How does a protein grip a surface that mixes acidic side chains, exposed tyrosine rings and small polar groups? The site considered here, on the strands and loops of a HalOD1 output domain-containing protein from Halomicroarcula marina, poses that problem to a nanobody. All structures and binding effects below are computed predictions, not experimental findings.

Target sequence: MATEDADAELSLPHPISGSWSPVTSPTVTLVETIAEAIGRETEAMPPLADAIDPDALDALLSRRYGENGDGLSVSFNYDGLRVTLDTDGYLYVQSRTGTDG

Starting nanobody: DVQLVESGGGVVQPGGSLRLSCVASGYTSDLYRMGWYRQAPGKEREKVAHINNEGNTLYADSAKGRFTISRDESKNTVYLQMNSLRPEDTAAYYCRARSGYDGASYWGQGTLVTVSS

In silico complex, binder last:
Amino acid sequence: MATEDADAELSLPHPISGSWSPVTSPTVTLVETIAEAIGRETEAMPPLADAIDPDALDALLSRRYGENGDGLSVSFNYDGLRVTLDTDGYLYVQSRTGTDG
Amino acid sequence: DVQLVESGGGVVQPGGSLRLSCVASGYTSDLYRMGWYRQAPGKEREKVAHINNEGNTLYADSAKGRFTISRDESKNTVYLQMNSLRPEDTAAYYCRARSGYDGASYWGQGTLVTVSS
């Protein structure tokens, strides 16, 4: 489904639930998952670095992957989307609903 | 906001079974995973099992092969079927749900499981 308007912010008709593992890294998994869902090539996605430091995010999540206890989550805006990743290997992406677009 | 109510705890002999239930209510549309944790007296709270909206599950080593997490069709209720219970499973069991918007956790009040002869 590669029908995106190049000027429009990213959006999703339905939220994505998915999983990441240290083998592929959380940031690569995130961008690939969104790109597939909206029908874009990963090279055509907005740079993740504009939203969050991808190397820092990868290191934080991968270092704590699968640890005992309550774990950690990170949530941030990525273009028109809201992203949550956690140290138990889950990811969740939805269209942003904040007041400052 | 989001409220979680656990049920199904009790006293059971070693080798027995229990089924825990957790019902989520309130603003549940942003929840992306639910799970069970437990805390025995004097110990840190530990993961038992969790499940996401796609049905992906993960179990702590102590639970594998004996416990099964599942959810109902509405996805607002999760269950923990606990078989072959052992005295070391004695703990307060807590349901946890997490928001996909900000990662916030909601916790139930807990249900007590006691495994003893």
């Amino acid at each position: 489904m590669a029908t995106e308007d190049a000027d429009a912010e990213l959006s999703l008709p339905h939220p994505i639930s998915g999983s990441w593992s240290p083998v592929t890294s959380p940031t690569v998994t995130l961008v690939e998952t969104i790109a597939e869902a909206i029908g874009r090539e990963t090279e055509a996605m907005p740079p993740l670095a504009d939203a969050i430091d991808p190397d820092a995010l990868d290191a934080l999540l991968s270092r704590r992957y699968g640890e005992n206890g309550d774990g950690l989550s990170v949530s941030f805006n990525y273009d028109g989307l809201r992203v949550t990743l956690d140290t138990d290997g889950y990811l969740y992406v939805q269209s942003r609903t904040g007041t400052d677009g | 906001d989001v409220q979680l109510v656990e049920s199904g705890g009790g006293v059971v002999q070693p080798g027995g079974s229990l089924r825990l239930s957790c019902v989520a209510s309130g603003y549940t549309s942003d929840l992306y995973r639910m799970g069970w944790y437990r805390q025995a007296p004097g110990k840190e709270r530990e993961k038992v099992a969790h499940i996401n909206n796609e049905g992906n599950t993960l179990y702590a080593d102590s639970a594998k092969g004996r416990f099964t997490i599942s959810r109902d069709e509405s996805k607002n209720t999760v269950y923990l079927q606990m078989n072959s219970l052992r005295p070391e499973d004695t703990a307060a069991y807590y349901c946890r749900a997490r928001s996909g918007y900000d990662g916030a956790s909601y916790w139930g009040q807990g249900t007590l499981v006691t495994v003893s002869s």

Numbering runs sequentially along each chain, without an antibody numbering scheme. Each design alters the current lead, initially the starting nanobody, and every replacement is in the binder.

Problem: Does R33V make this a better binder?

Solution: No, it is predicted to be far worse. In CDR1, Arg33 forms salt bridges with target Asp86 and Asp88 and rests against Asp88 and Tyr90. The valine design yields no reliable pose, leaving the cause uncertain.

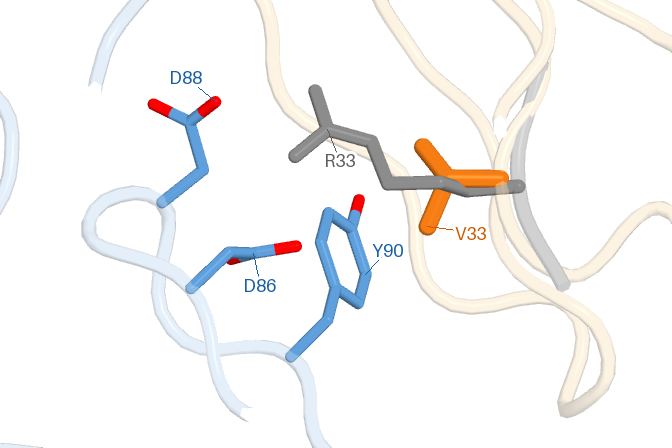
R33V overlaid on the earlier pose near Asp86, Asp88 and Tyr90, with the old side chain gray, the new one orange and target residues blue. In every panel, a dashed line is a polar contact in that particular model; the description keeps to bonds found in a majority of the models.

Problem: Do G100E and Y101L together weaken binding?

Solution: Yes, predicted binding falls sharply. These CDR3 positions make backbone hydrogen bonds, Gly100 to target Thr84 and Tyr101 to target Arg82, against which its ring also lies. No dependable pose emerges, and neither replacement can be blamed alone.

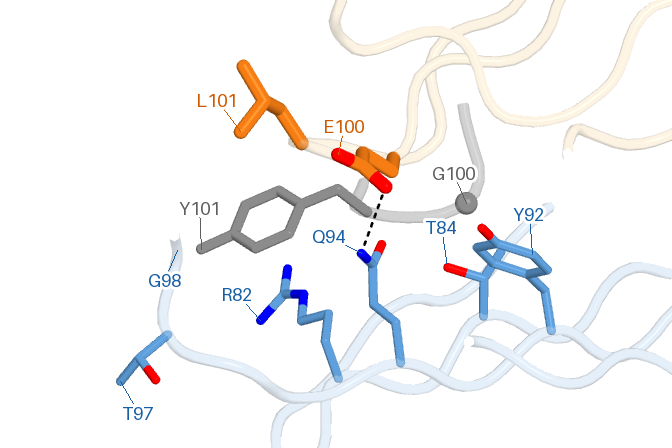
G100E and Y101L near target Arg82, Thr84, Tyr92 and Gln94.

Problem: Would S99D be worth keeping?

Solution: Not especially; predicted binding barely changes. Ser99 in CDR3 only grazes target Thr84, and aspartate finds no lasting partner. Binder Asp30 gains contact with target Tyr92, without evident benefit.

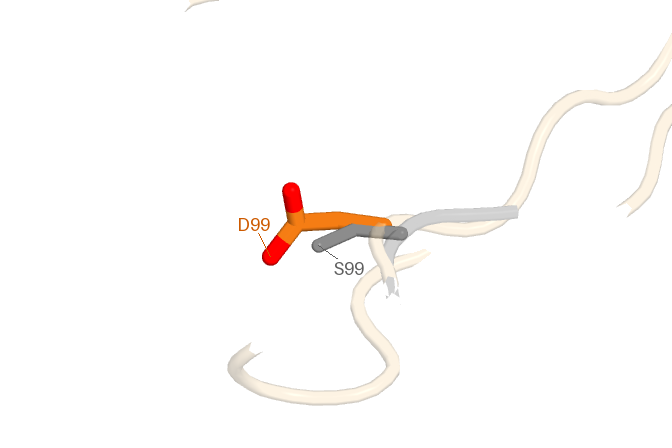
S99D, with no target residue close enough to draw.

Problem: Does the Y101D design bind less or more avidly than the current lead?

Solution: Much less avidly, the prediction says. Aspartate loses both the packing and the backbone bond to target Arg82 and merely brushes Gln94. Binder Tyr32 also stops packing against target Asp86. An opposite charge seems a poor substitute for a broad ring beside this arginine.

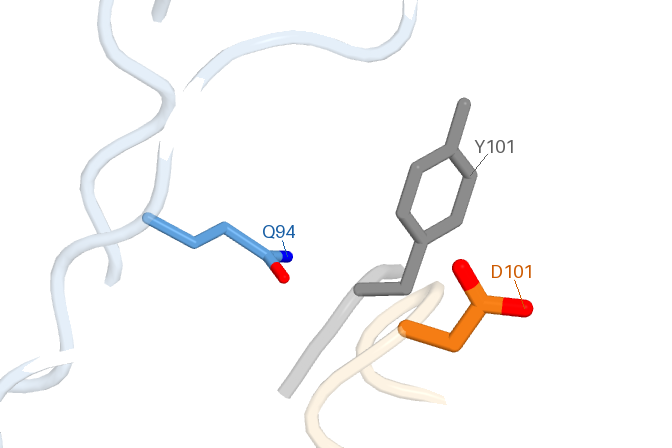
Y101D near target Gln94, with the old binder overlaid on the new pose.

Problem: Would N56T make the binder better?

Solution: Probably, yes; predicted binding improves. Asn56 in CDR2 hardly reaches target Ser19 and Tyr90, whereas threonine packs against Tyr90 and makes a backbone hydrogen bond to it. Its branched side chain may steady the backbone there. This design becomes the current lead.

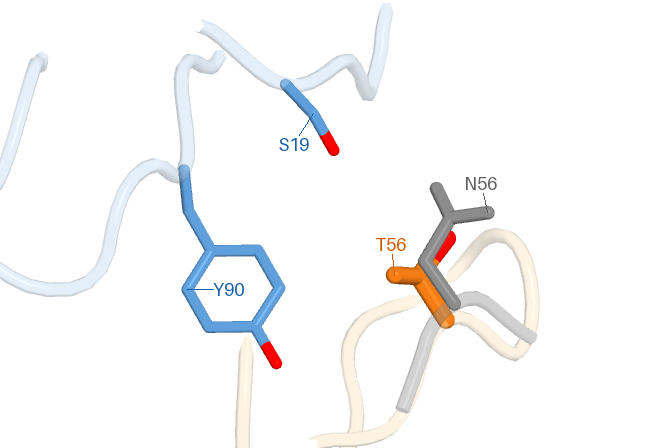
N56T beside target Ser19 and Tyr90.

Problem: Should S99G be avoided?

Solution: Yes, predicted binding drops steeply, and no reliable pose remains. Serine's slight contact with target Thr84 hardly explains this. Since aspartate is tolerated, glycine may leave CDR3 too flexible.

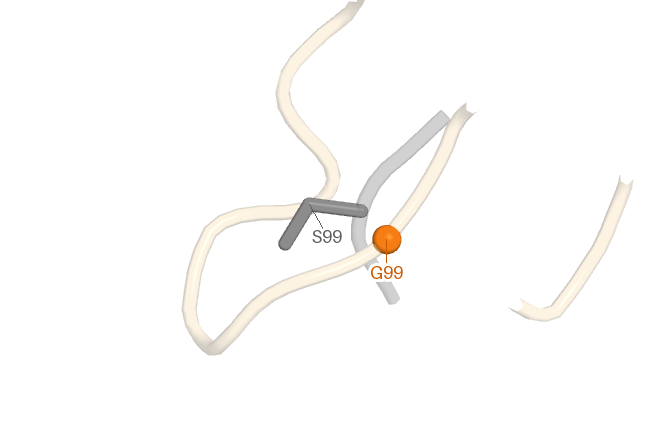
S99G, with no target residue within drawing range.

Problem: Does G103Y make this a better binder?

Solution: No, a far worse one in the prediction. The backbone of Gly103 in CDR3 hydrogen-bonds to target Ser73 and Ser75. Such a close approach may leave no room for a ring, though there is no trustworthy pose to confirm it.

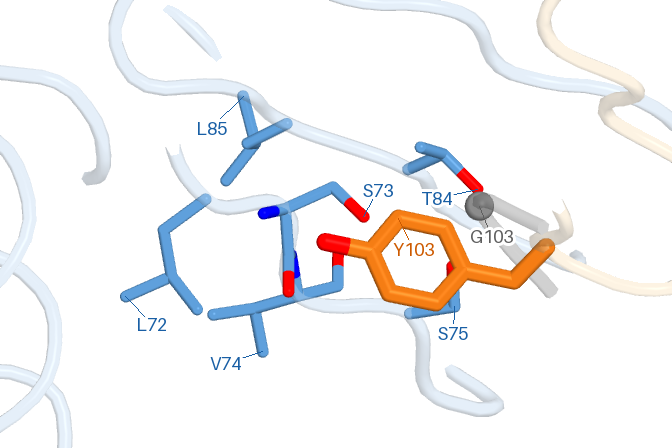
G103Y overlaid on the earlier pose near target Ser73, Val74, Ser75 and Thr84.

Problem: Does R33V weaken binding when the lead carries Thr56?

Solution: No, it is predicted to strengthen it. Valine gives up the salt bridges to target Asp86 and Asp88 but still packs against Tyr90. Binder Asp30 gains contact with target Tyr92 and binder Tyr37 with target Asp70, while binder His50 loses a hydrogen bond to Tyr90.

Only Thr56 distinguishes this from the earlier R33V design, so its hold on target Tyr90 may make the arginine dispensable. A replacement's value can depend on the rest of the binder. Val33 joins the current lead.

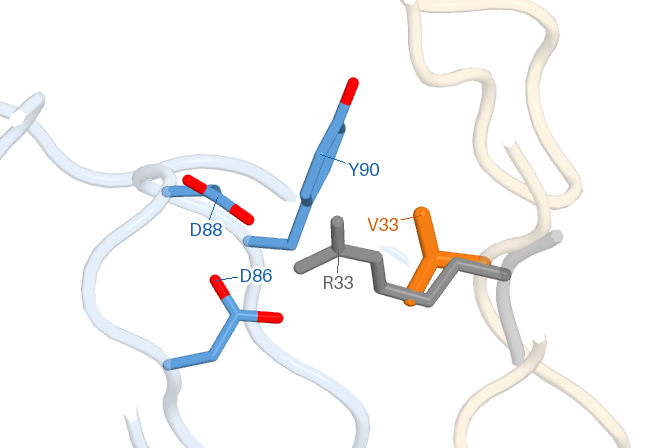
R33V beside target Asp86, Asp88 and Tyr90.

Problem: Would S99D and Y101W be worth keeping together?

Solution: Yes, predicted binding improves. Asp99, like serine, only skims target Thr84. Trp101 keeps the backbone bond and packing at target Arg82 and extends to target Gln94 and Arg96. Binder Arg96 and Arg98 gain salt bridges to target Asp70, while binder Arg45 loses its own.

The larger ring plausibly helps by covering more surface, but Y101W is not tested alone. Both replacements enter the current lead.

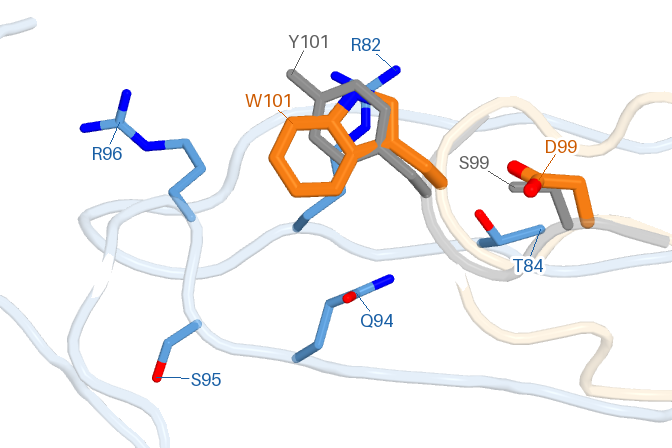
S99D and Y101W near target Arg82, Thr84, Gln94 and Arg96.

Problem: Does the G100I design bind less or more avidly than the current lead?

Solution: Much less avidly, as modelled. Isoleucine packs against target Tyr92 but loses glycine's backbone bond to Thr84. Binder Asp30 lets go of Tyr92, and binder Tyr32 of Thr84. Despite new CDR2 contacts, the added bulk appears to disturb the fit.

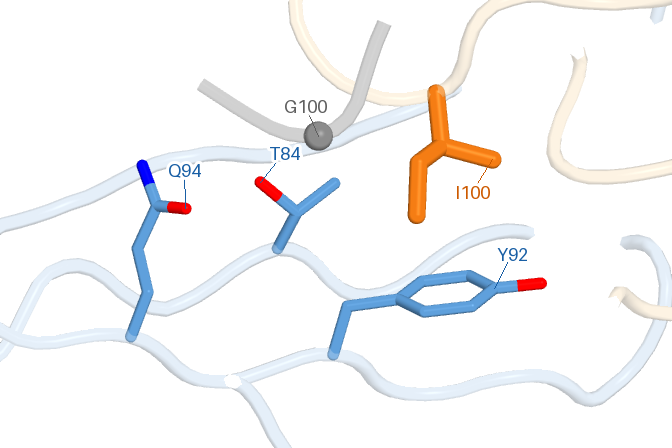
G100I among target Thr84, Tyr92 and Gln94.

Problem: Would R98S make the binder better?

Solution: Probably not; predicted binding looks unchanged. Arg98 in CDR3 engages target Asp70, Ser73 and Asp86, while serine holds no lasting contact. Binder Arg96 loses its salt bridges too. Binder Arg45 regains its bridge to Asp70, which may compensate in part. The lead keeps Arg98.

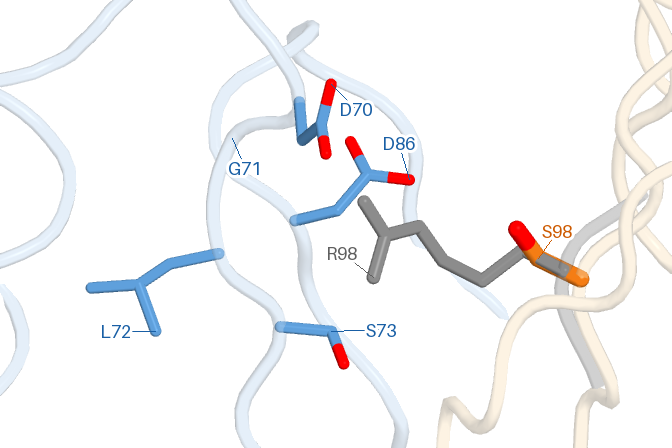
R98S near target Asp70, Ser73 and Asp86.

Problem: Should S105R be avoided?

Solution: Yes, predicted binding drops. Ser105 in CDR3 hydrogen-bonds to target Asp70. Arginine makes a salt bridge there, but binder Arg98 loses its own, and binder Tyr37 and Lys47 lose contacts with target Gly69 and Asn68. The newcomer seems to compete for an aspartate that already has partners.

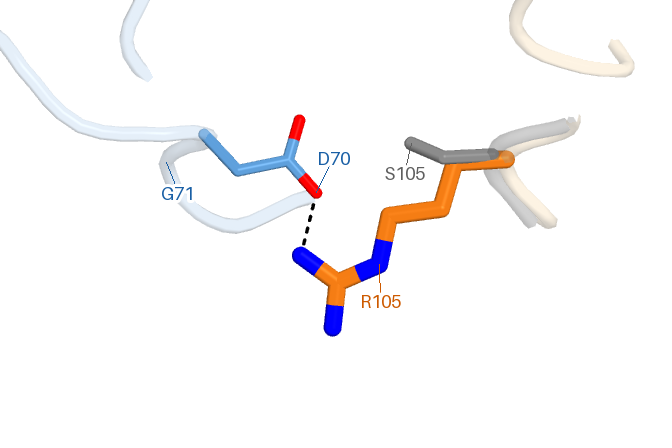
S105R beside target Asp70 and Gly71.

Problem: Do T56V and D102G make this a better binder?

Solution: No, the prediction is far worse. Valine loses threonine's packing and backbone bond at target Tyr90. Asp102 in CDR3 lightly touches target Ser73, Ser75, Arg82 and Thr84, where glycine makes no steady contact. The pose shifts, and CDR1 loses contacts with target Tyr92 and Thr84. The missing hydroxyl, a looser loop or both could be responsible.

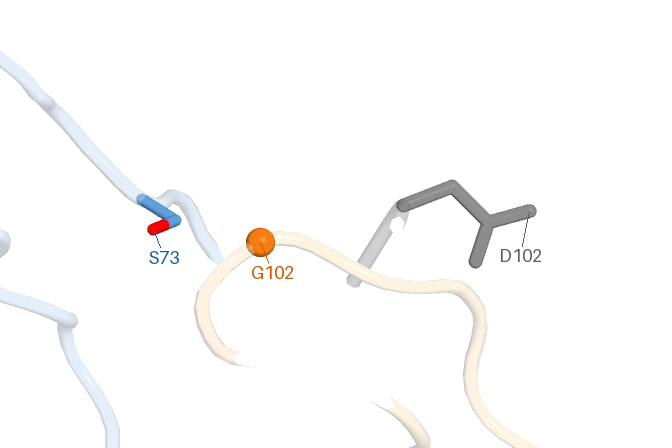
T56V and D102G, shown at position 102 near target Ser73, with the old binder overlaid on the new pose.

Problem: Does G103Y weaken binding in the lead that now carries Val33, Asp99 and Trp101?

Solution: Yes, predicted binding again falls sharply, with no reliable pose. Gly103 still bonds through its backbone to target Ser73 and Ser75 in the lead. The same result in two backgrounds suggests a persistent lack of space.

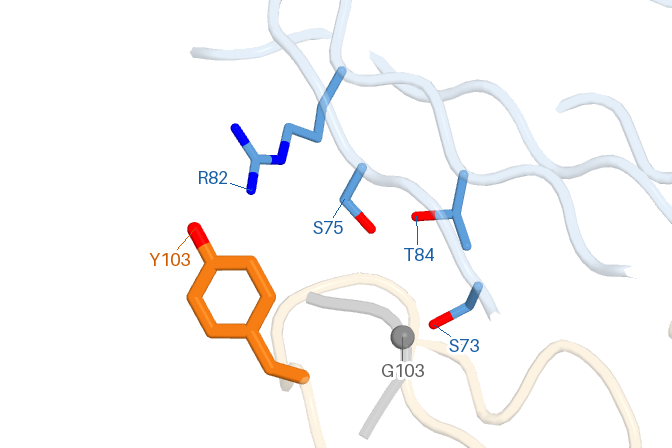
G103Y overlaid on the earlier pose near target Ser73, Ser75, Arg82 and Thr84.

Problem: Would N53T be worth keeping?

Solution: Not especially; predicted binding hardly moves. Asn53 in CDR2 brushes target Ser17 and Tyr92. Threonine hydrogen-bonds to Ser17, as binder Asn52 now does, but such bonds may simply replace bonds to water. The lead keeps Asn53.

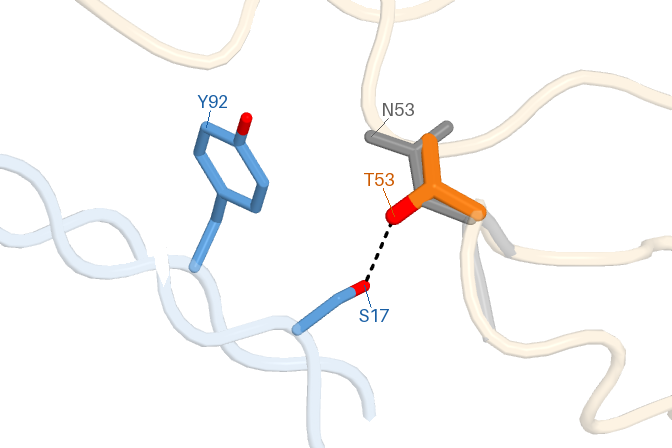
N53T near target Ser17 and Tyr92.

Problem: Does the G100N design bind less or more avidly than the current lead?

Solution: Much less avidly, by prediction. Asparagine retains the backbone bond to target Thr84, packs against Tyr92 and hydrogen-bonds to Gln94, yet binder Gly103 loses its bond to target Ser75. As with isoleucine, a side chain here may distort CDR3 at a cost that new contacts cannot repay.

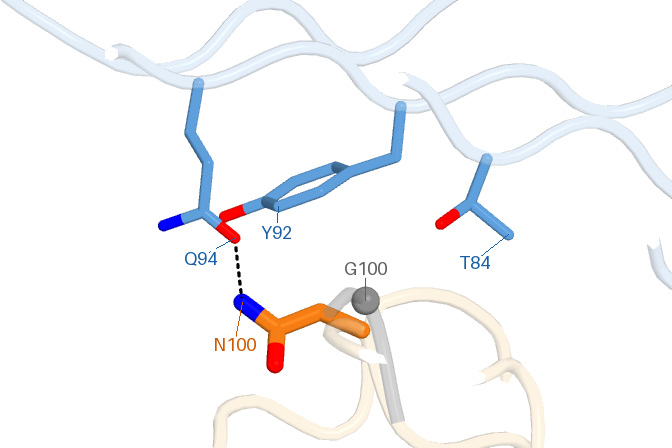
G100N among target Thr84, Tyr92 and Gln94.

Problem: Would N53L and D99Y make the binder better?

Solution: Probably not; the modelled binding looks far worse. The binder adopts a different pose, in which Leu53 grazes target Ser19 instead of Ser17 and Tyr92, and Tyr99 grazes target Tyr90 instead of Thr84. These faint contacts do not reveal which replacement is responsible.

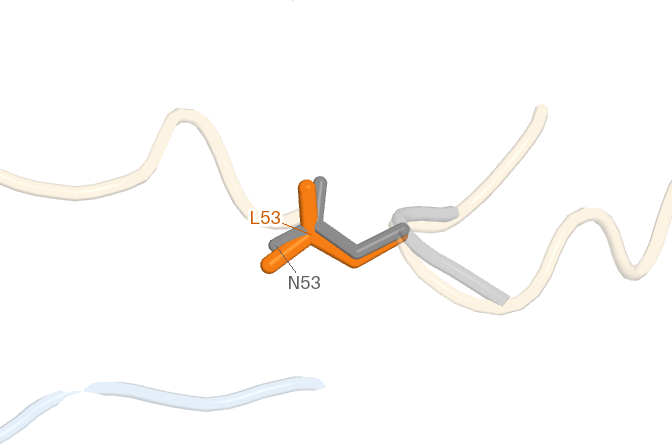
N53L and D99Y, shown at position 53 with the old binder overlaid on the new pose and no target residue close enough to draw.

Problem: Should Y32R with G100I be avoided?

Solution: Yes, predicted binding drops steeply, and no dependable pose is found. Tyr32 in CDR1 packs against target Thr84 and Tyr92 and hydrogen-bonds to Asp86, while Gly100 bonds to Thr84. G100I is already very damaging alone, so the effect of Y32R remains unknown.

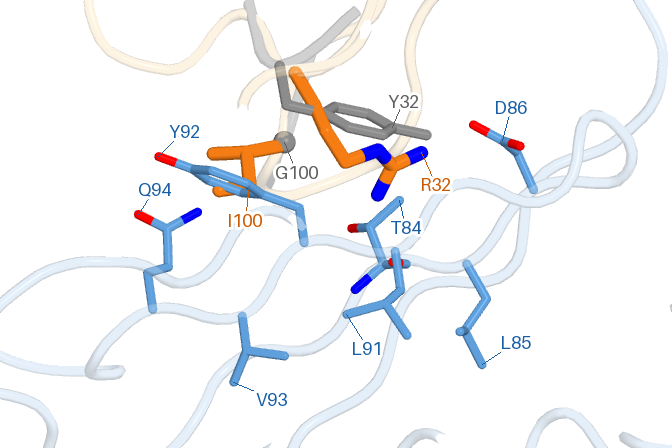
Y32R and G100I overlaid on the earlier pose near target Thr84, Asp86, Tyr92 and Gln94.

The best design overall carries R33V, N56T, S99D and Y101W. It is predicted to bind far better than the starting nanobody, with a confidently modelled interface.

Final nanobody: DVQLVESGGGVVQPGGSLRLSCVASGYTSDLYVMGWYRQAPGKEREKVAHINNEGTTLYADSAKGRFTISRDESKNTVYLQMNSLRPEDTAAYYCRARDGWDGASYWGQGTLVTVSS

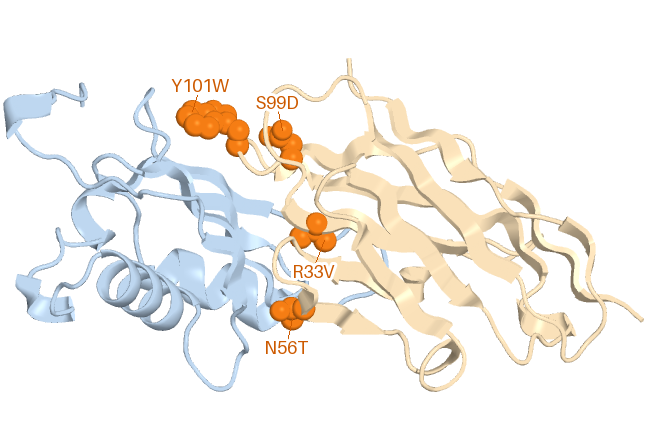
The final complex, with the target pale blue, the binder pale orange and the changed side chains as orange spheres.

For this target, the predictions favor a CDR3 whose backbone lies close to the strands: glycines at binder positions 100 and 103 against target Thr84, Ser73 and Ser75, and a large aromatic ring at 101 over target Arg82. They also favor threonine at 56 against target Tyr90 and, once that is present, valine at 33. Binder Asp30 and Tyr32 cover target Tyr92, while binder Lys47, Arg96 and Arg98 meet the target's aspartates, although Arg98 appears replaceable.

The predictions argue against the larger residues tried at 100 and 103, glycine at 99, aspartate at 101 and an extra arginine at 105. Here, preserving the close backbone fit appears to matter more than adding salt bridges or hydrogen bonds.